Reshaping a minibinder for a Methanocella peroxiredoxin

The target was a thioredoxin-dependent peroxiredoxin from Methanocella, a member of an enzyme family that reduces peroxides. The site centered on a helix displaying both charged and greasy side chains.

Target sequence: MYERIYAAVDTRAPGFSLKDENGREISLDVFRKGKKLVLAFVRGVDDAHTGEQLDYLKDDYERFMLRGADVLAVSDGSISVNKALHDSHKLPFHILSDPDCTVIKAYGLYNQYDKLIGPAVFVLNEAGVILFRYEGKNPSDIVEDEEIIKVLEGDTQSRPGWPEKG

Starting binder, 75 residues: MSEEYKKAEKLYEEVIKLYKENPSNENFYAKMGIMIAIGKYYKNLGVEGADELFLKEGEKLLEAYKEWKKKAAAQ

Here is the predicted structure of the unmutated complex.
């Protein structure tokens, strides 16, 4: 048996439905409709590295919006841990709870030594196709928001598969 | 510049003005939503320079918001 690369660039992002920090169900495919998405995977712990990743995304949230993107975070933490993080950092985006790592695993971010080794970011176009994938090698290996911005800016000129009129 | 481009520019200016008259987190996101809708409308019309204009005007709104937040956080 050989390992497959999950959630690869140029493939459709795996769908999911998870509870946000308030216990409300969020479906990826419903949430992302009509927009691009910065999909962040964060460790479900209240530590400096997790806080730093969330703060970077928070600080640039409006820059993502100007480029047609929203933000959604997924953690391996409980709803209550996510609520604490959401409120203490005053996040403008939801943190979804994946405590069984089902979604994390579907995105290829799970290994047998740790549930989620480091922070990860995917950028999805409006069709839900993965344009960019960054998988941190350790808790401090956080992608620079400028890299995310470059990806979002590049998509506006290269939308694949849009049907021509008539 | 096309007449449509000038109309879009005027609409953006009005939205930014309305934000500045009552700055807040809530008003910023409401006005950003309106800016995005204007941008999509003129892009769909095929107006030359519409995307560049939207980003330029959107950055002005964001700058006004960041200035307001910085002032609020300083005190």

The binder's second and third helices met the target around its Glu62, Leu66 and Arg67. Every structure and outcome here came from computer prediction, and none from a bench experiment. Below, target residues are labelled as such, and all others belong to the binder.

The first mutant was Ala37Val/Phe54His/Leu55Lys. Ala37, on helix 2, had no lasting contact, while on helix 3, Phe54 rested against target Leu66 and Leu55 against target Arg67. The swaps were expected to weaken the complex greatly. No reliable binding arrangement emerged, perhaps because two greasy contacts had turned polar.

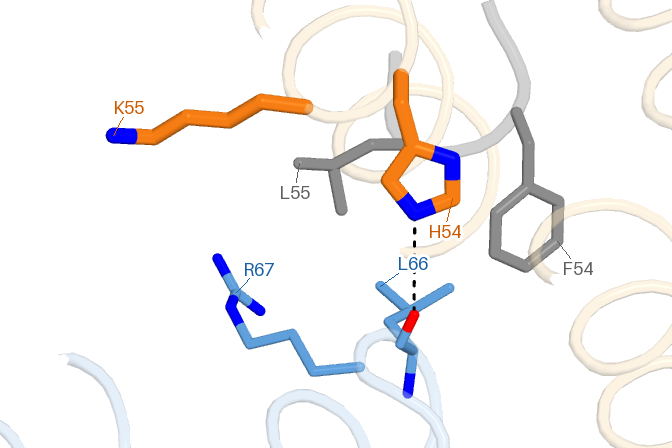
Leu55Lys and Phe54His near target Leu66 and Arg67, with old side chains gray, new ones orange and target residues blue. These views use one predicted model apiece and draw its polar contacts as dashes; only those that persist from model to model count as bonds in the text.

In Ile36Asn/Leu55Glu/Gly58Trp, Leu55 changed along with Ile36 and Gly58, which grazed target Met65 and Leu66 respectively. This binder was predicted to fall far short of the starting design. Its placement was uncertain, and either lost hydrophobic surface or crowding by tryptophan could have been responsible.

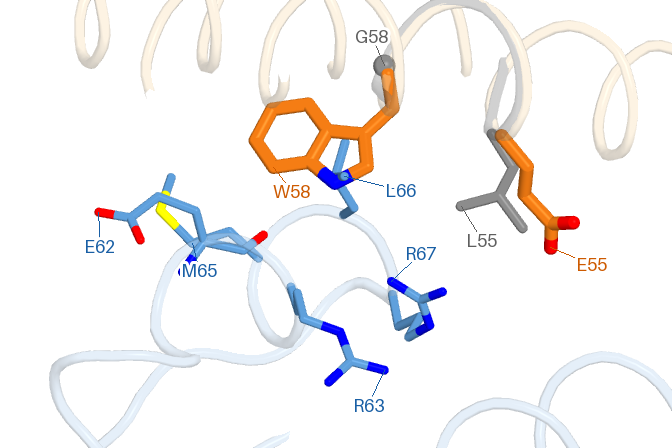
Leu55Glu and Gly58Trp, overlaid on the earlier pose, near target Met65, Leu66 and Arg67.

Phe54Leu/Leu62Tyr/Tyr65Gly altered three residues on helix 3. Phe54 lay against target Leu66, Leu62 spanned target Glu62, Arg63 and Leu66, and Tyr65 brushed target Glu62. The modelled interaction lost much of its strength, and the binder found no clear position. Glycine may have loosened the helix, though the swaps could not be separated.

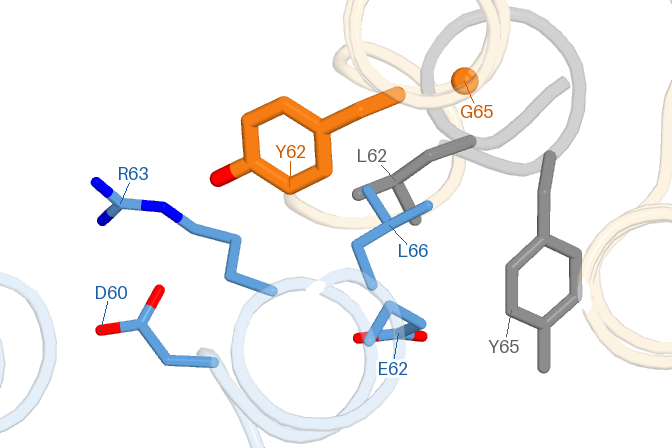
Leu62Tyr and Tyr65Gly near target Glu62, Arg63 and Leu66.

Next came Leu55Ile/Glu59Ile/Lys66Glu. Leu55 touched target Arg67, Glu59 formed a salt bridge with that arginine and leaned on target Leu66, and Lys66 skimmed target Arg63. This mutant was predicted to be a weaker binder than the start. It had no dependable pose, possibly owing to the missing salt bridge.

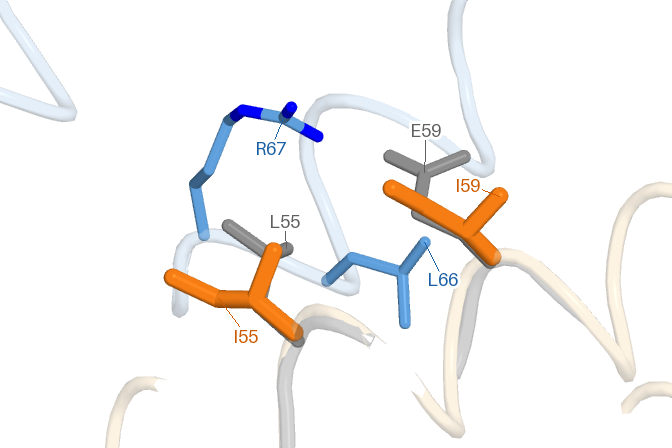
Glu59Ile and Leu55Ile, overlaid on the earlier pose, near target Leu66 and Arg67.

Phe54His was then tried alone, replacing the ring beside target Leu66. Engineered into the starting design, it sharply loosened predicted binding. The docking became unclear, suggesting that in this background the smaller, more polar ring could not stand in for phenylalanine.

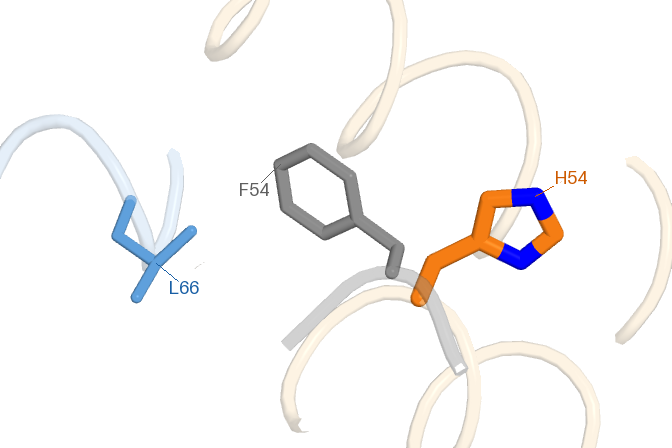
Phe54His beside target Leu66.

Lys40Phe/Asp51Glu/Phe54His combined that swap with changes on helices 2 and 3, where neither Lys40 nor Asp51 had a lasting contact. With these swaps, the complex was computed to form more readily, and this became the best design so far. The binder shifted, and His54 both touched target Leu66 and hydrogen-bonded to its backbone, while Leu62 lost touch with it. Glu51 just reached target Thr156, and Phe40 made no consistent contact. Since histidine alone had fared badly, one or both companions apparently mattered.

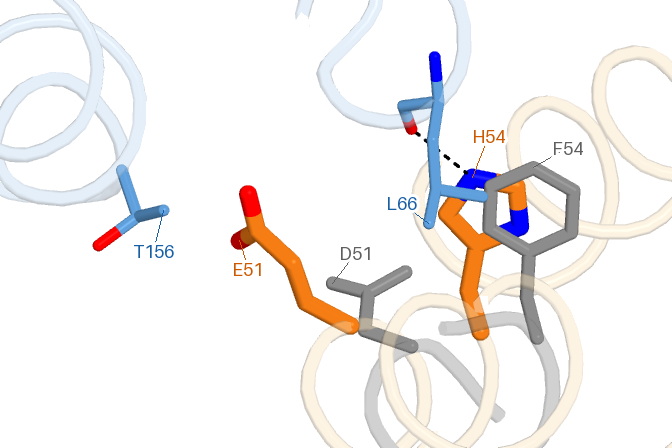
Phe54His and Asp51Glu with target Leu66 and Thr156.

On this new background, Leu55Lys replaced a leucine nestled against target Leu66 and Arg67. The swap was expected to weaken the complex severely. No convincing pose remained, plausibly because lysine put a positive charge beside an arginine and offered the target's leucine a poorer partner.

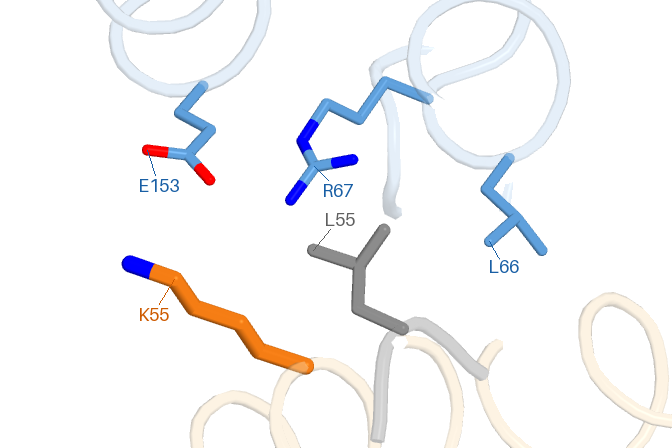
Leu55Lys near target Leu66, Arg67 and Glu153.

Gly33Arg added a long side chain on helix 2, where glycine had made no regular contact. The binder bearing it was predicted to far outperform the best design so far, and took its place. Arg33 formed a salt bridge with target Asp70 and a hydrogen bond with target Tyr61, despite the like charge of nearby target Lys35. The binder shifted again, bringing Tyr29 against target Pro92 and Ile36 against target Lys35 and Gly68, while Leu55 and Glu59 let go of target Arg67. Arginine's reach and polar tip probably supplied a new anchor.

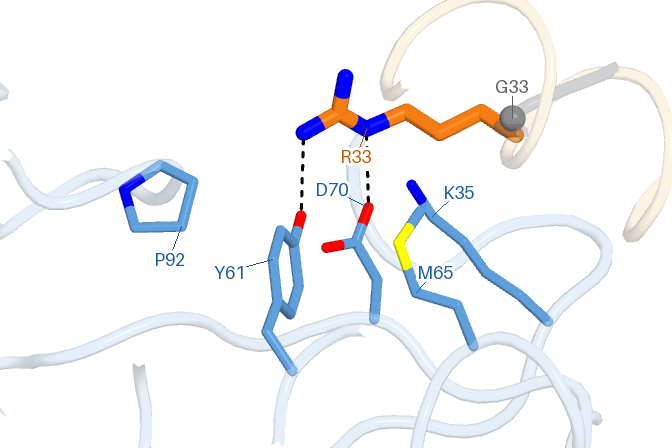
Gly33Arg, with the old binder overlaid on the new pose, near target Lys35, Tyr61 and Asp70.

Glu51Thr shortened a residue that now lightly touched target Lys36. The predicted interaction lost a great deal of strength, and the pose became unreliable. So faint a contact hardly explained this, though attraction between the opposite charges may have counted.

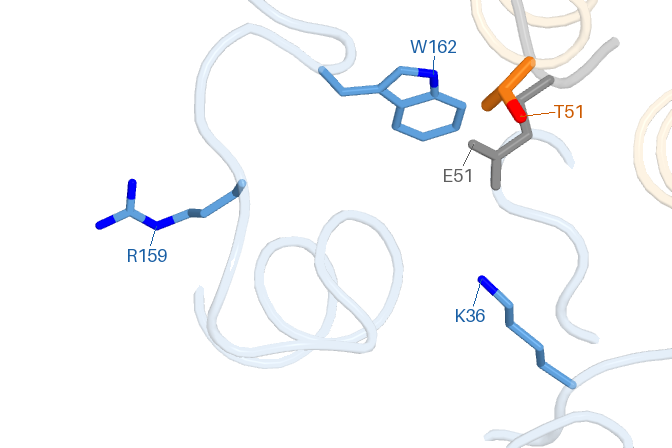
Glu51Thr near target Lys36, Arg159 and Trp162.

Tyr29Met/Arg33Ala/Leu55Trp changed both contacting helices. Tyr29 sat against target Tyr61, Met65 and Pro92 and hydrogen-bonded to target Glu62, Arg33 held target Asp70 and Tyr61, and Leu55 met target Leu66. The mutant was modelled as a much weaker binder than the best design so far. It had no trustworthy placement, perhaps because two polar anchors vanished together.

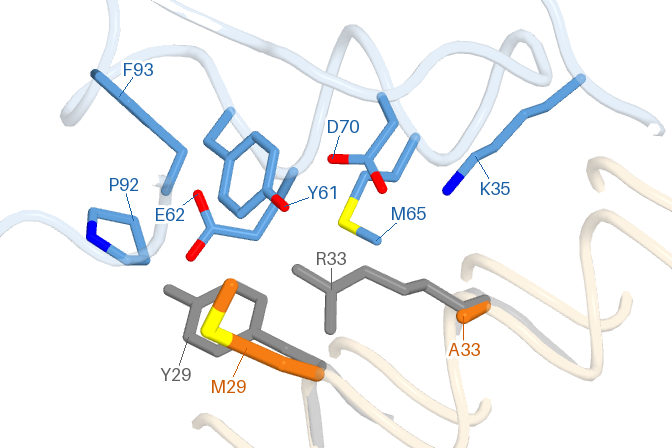
Tyr29Met and Arg33Ala, overlaid on the earlier pose, near target Tyr61, Glu62 and Asp70.

Lys43Tyr replaced a helix 2 lysine that formed a salt bridge with target Glu126 and lay along target Trp162. The swap loosened predicted binding considerably. Tyrosine touched target Trp162 and Pro163, but that apparently did not make up for the lost charge pair.

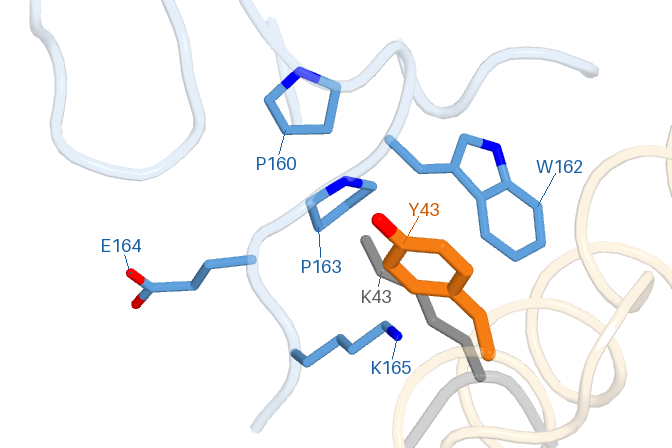
Lys43Tyr, with the old binder overlaid on the new pose, near target Trp162 and Pro163.

Lys43Leu put an aliphatic side chain in the same place. The modelled complex formed much less readily. Leucine kept the contact with target Trp162 but could not pair with target Glu126, again pointing to the charge. Arg33 also moved away from target Lys35, with no evident benefit.

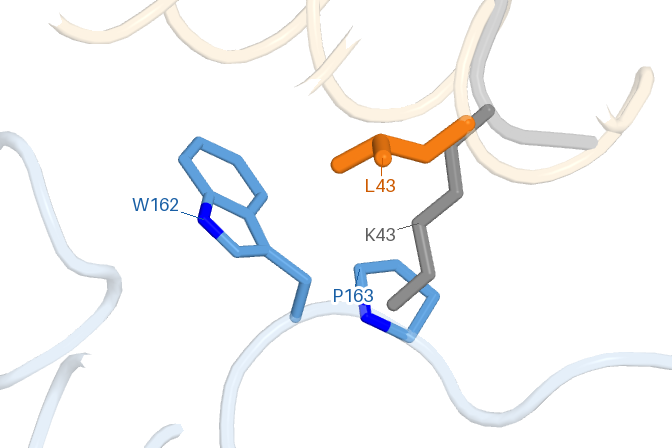
Lys43Leu, with the old binder overlaid on the new pose, near target Trp162 and Pro163.

Lys43Arg exchanged that lysine for another positive residue. It was expected to weaken the complex, though less than the neutral swaps had. Arginine kept the salt bridge to target Glu126 but lost target Trp162, suggesting that lysine best combined charge with fit.

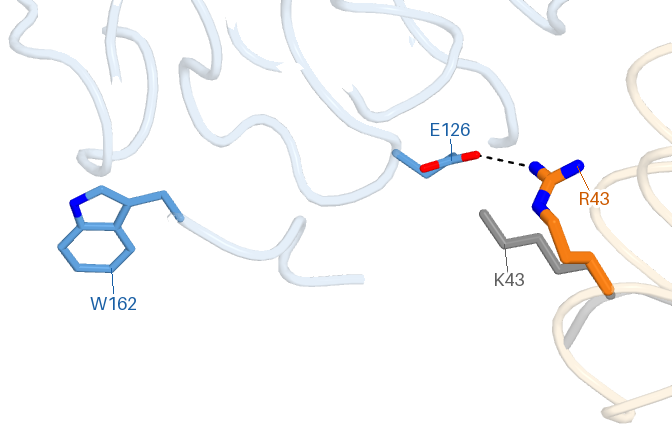
Lys43Arg near target Glu126 and Trp162.

Glu59Asp trimmed one carbon from a side chain resting on target Leu66. This binder was predicted to do far worse than the best design so far, and its position could not be pinned down. The charge was unchanged, so glutamate's longer stem, or its greater liking for helices, probably mattered.

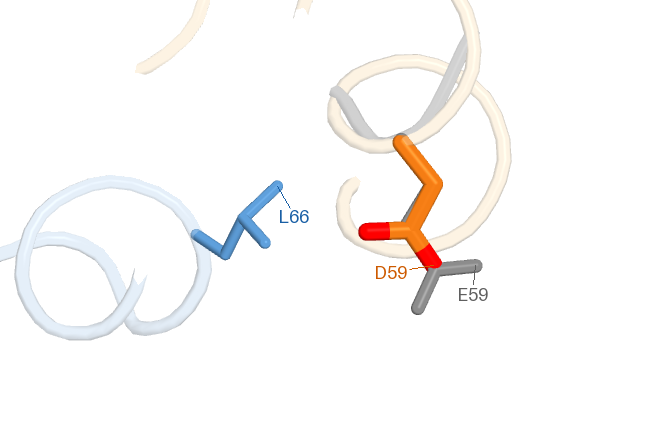
Glu59Asp, overlaid on the earlier pose, beside target Leu66.

Tyr12Phe removed a hydroxyl on helix 1, from a residue with no lasting target contact. The computed interaction gained strength, making this the best design so far. Phe12 also stayed off the target, and His54 lost hydrogen bonds to the backbone of target Met65 and Leu66. The contacts did not explain the gain, which might reflect better packing within the binder.

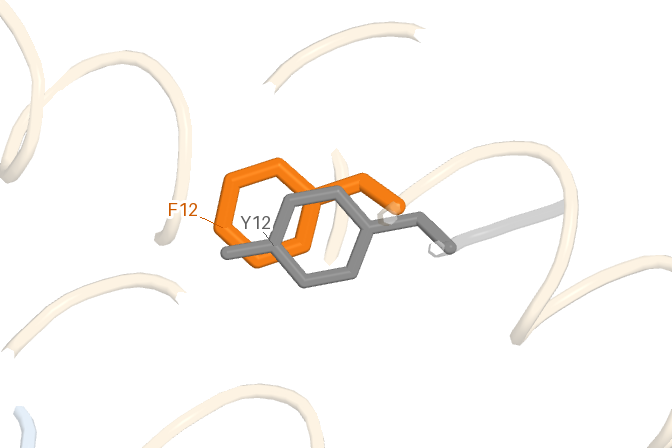
Tyr12Phe, with no target residue close enough to draw.

Glu51Tyr replaced a glutamate that by now formed a salt bridge with target Lys36 and touched target Thr156, near the like charge of target Glu126. The mutant was predicted to bind far more weakly. Tyrosine kept the threonine contact, and His54 regained its hydrogen bond to target Leu66, but the salt bridge was gone. As with threonine at this position, the missing negative charge was a likely cause.

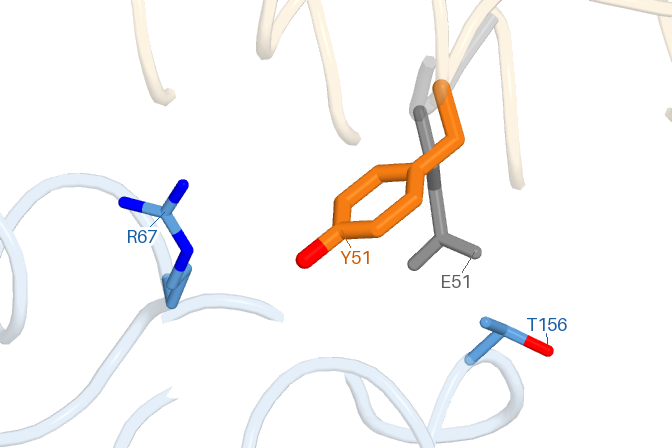
Glu51Tyr, with the old binder overlaid on the new pose, near target Arg67 and Thr156.

Tyr65Asp changed a helix 3 residue that only brushed target Glu62. The swap greatly loosened predicted binding. Asp65 made no consistent contact, and Glu59 slipped off target Leu66. Aspartate may have been repelled by the target's glutamate or unsettled the helix.

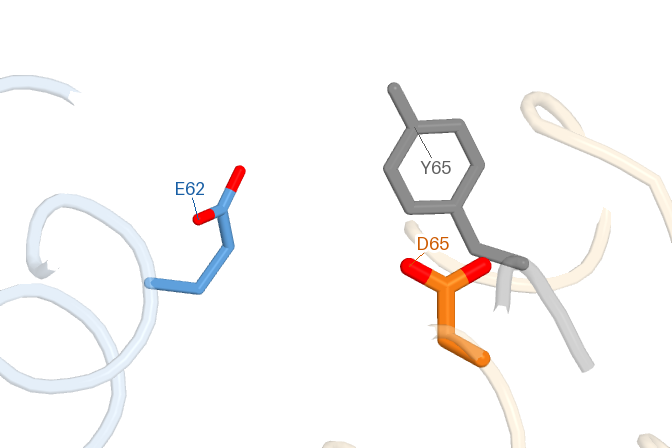
Tyr65Asp near target Glu62.

The best design overall carried Tyr12Phe/Gly33Arg/Lys40Phe/Asp51Glu/Phe54His. It was predicted to bind far better than the start, with a confidently modelled interface.

Final binder: MSEEYKKAEKLFEEVIKLYKENPSNENFYAKMRIMIAIGFYYKNLGVEGAEELHLKEGEKLLEAYKEWKKKAAAQ

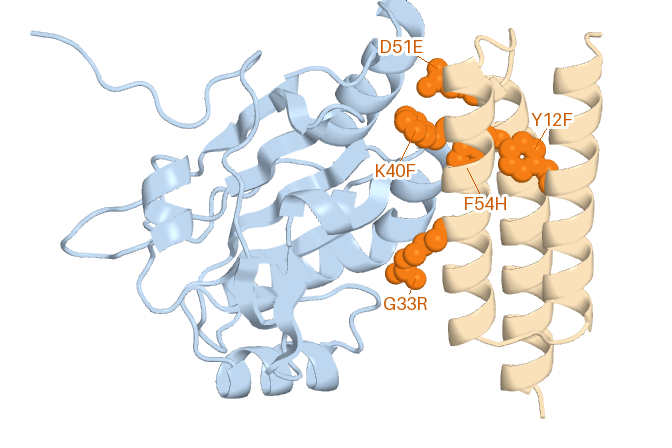
The final complex, with the target pale blue, the binder pale orange and side chains that differ from the start as orange spheres.

The predictions favored a largely hydrophobic cover over target Met65 and Leu66, supplied by Met32, Ile36, His54, Leu55 and the stem of Glu59. Phe28 and Leu62 lay against target Glu62, and Tyr29 added both a broad ring and a hydrogen bond to that glutamate. Phe40 ended up against target Gly34 and Glu126, and His54 was favored only once Phe40 and Glu51 accompanied it.

Around that center, the predictions favored long side chains of complementary charge: Arg33 for target Asp70, Lys43 for target Glu126 and Glu51 for target Lys36. Away from the interface, they preferred phenylalanine to tyrosine at position 12. They argued against neutral residues at binder positions 43 and 51, lysine at 55, and aspartate at 59 or 65.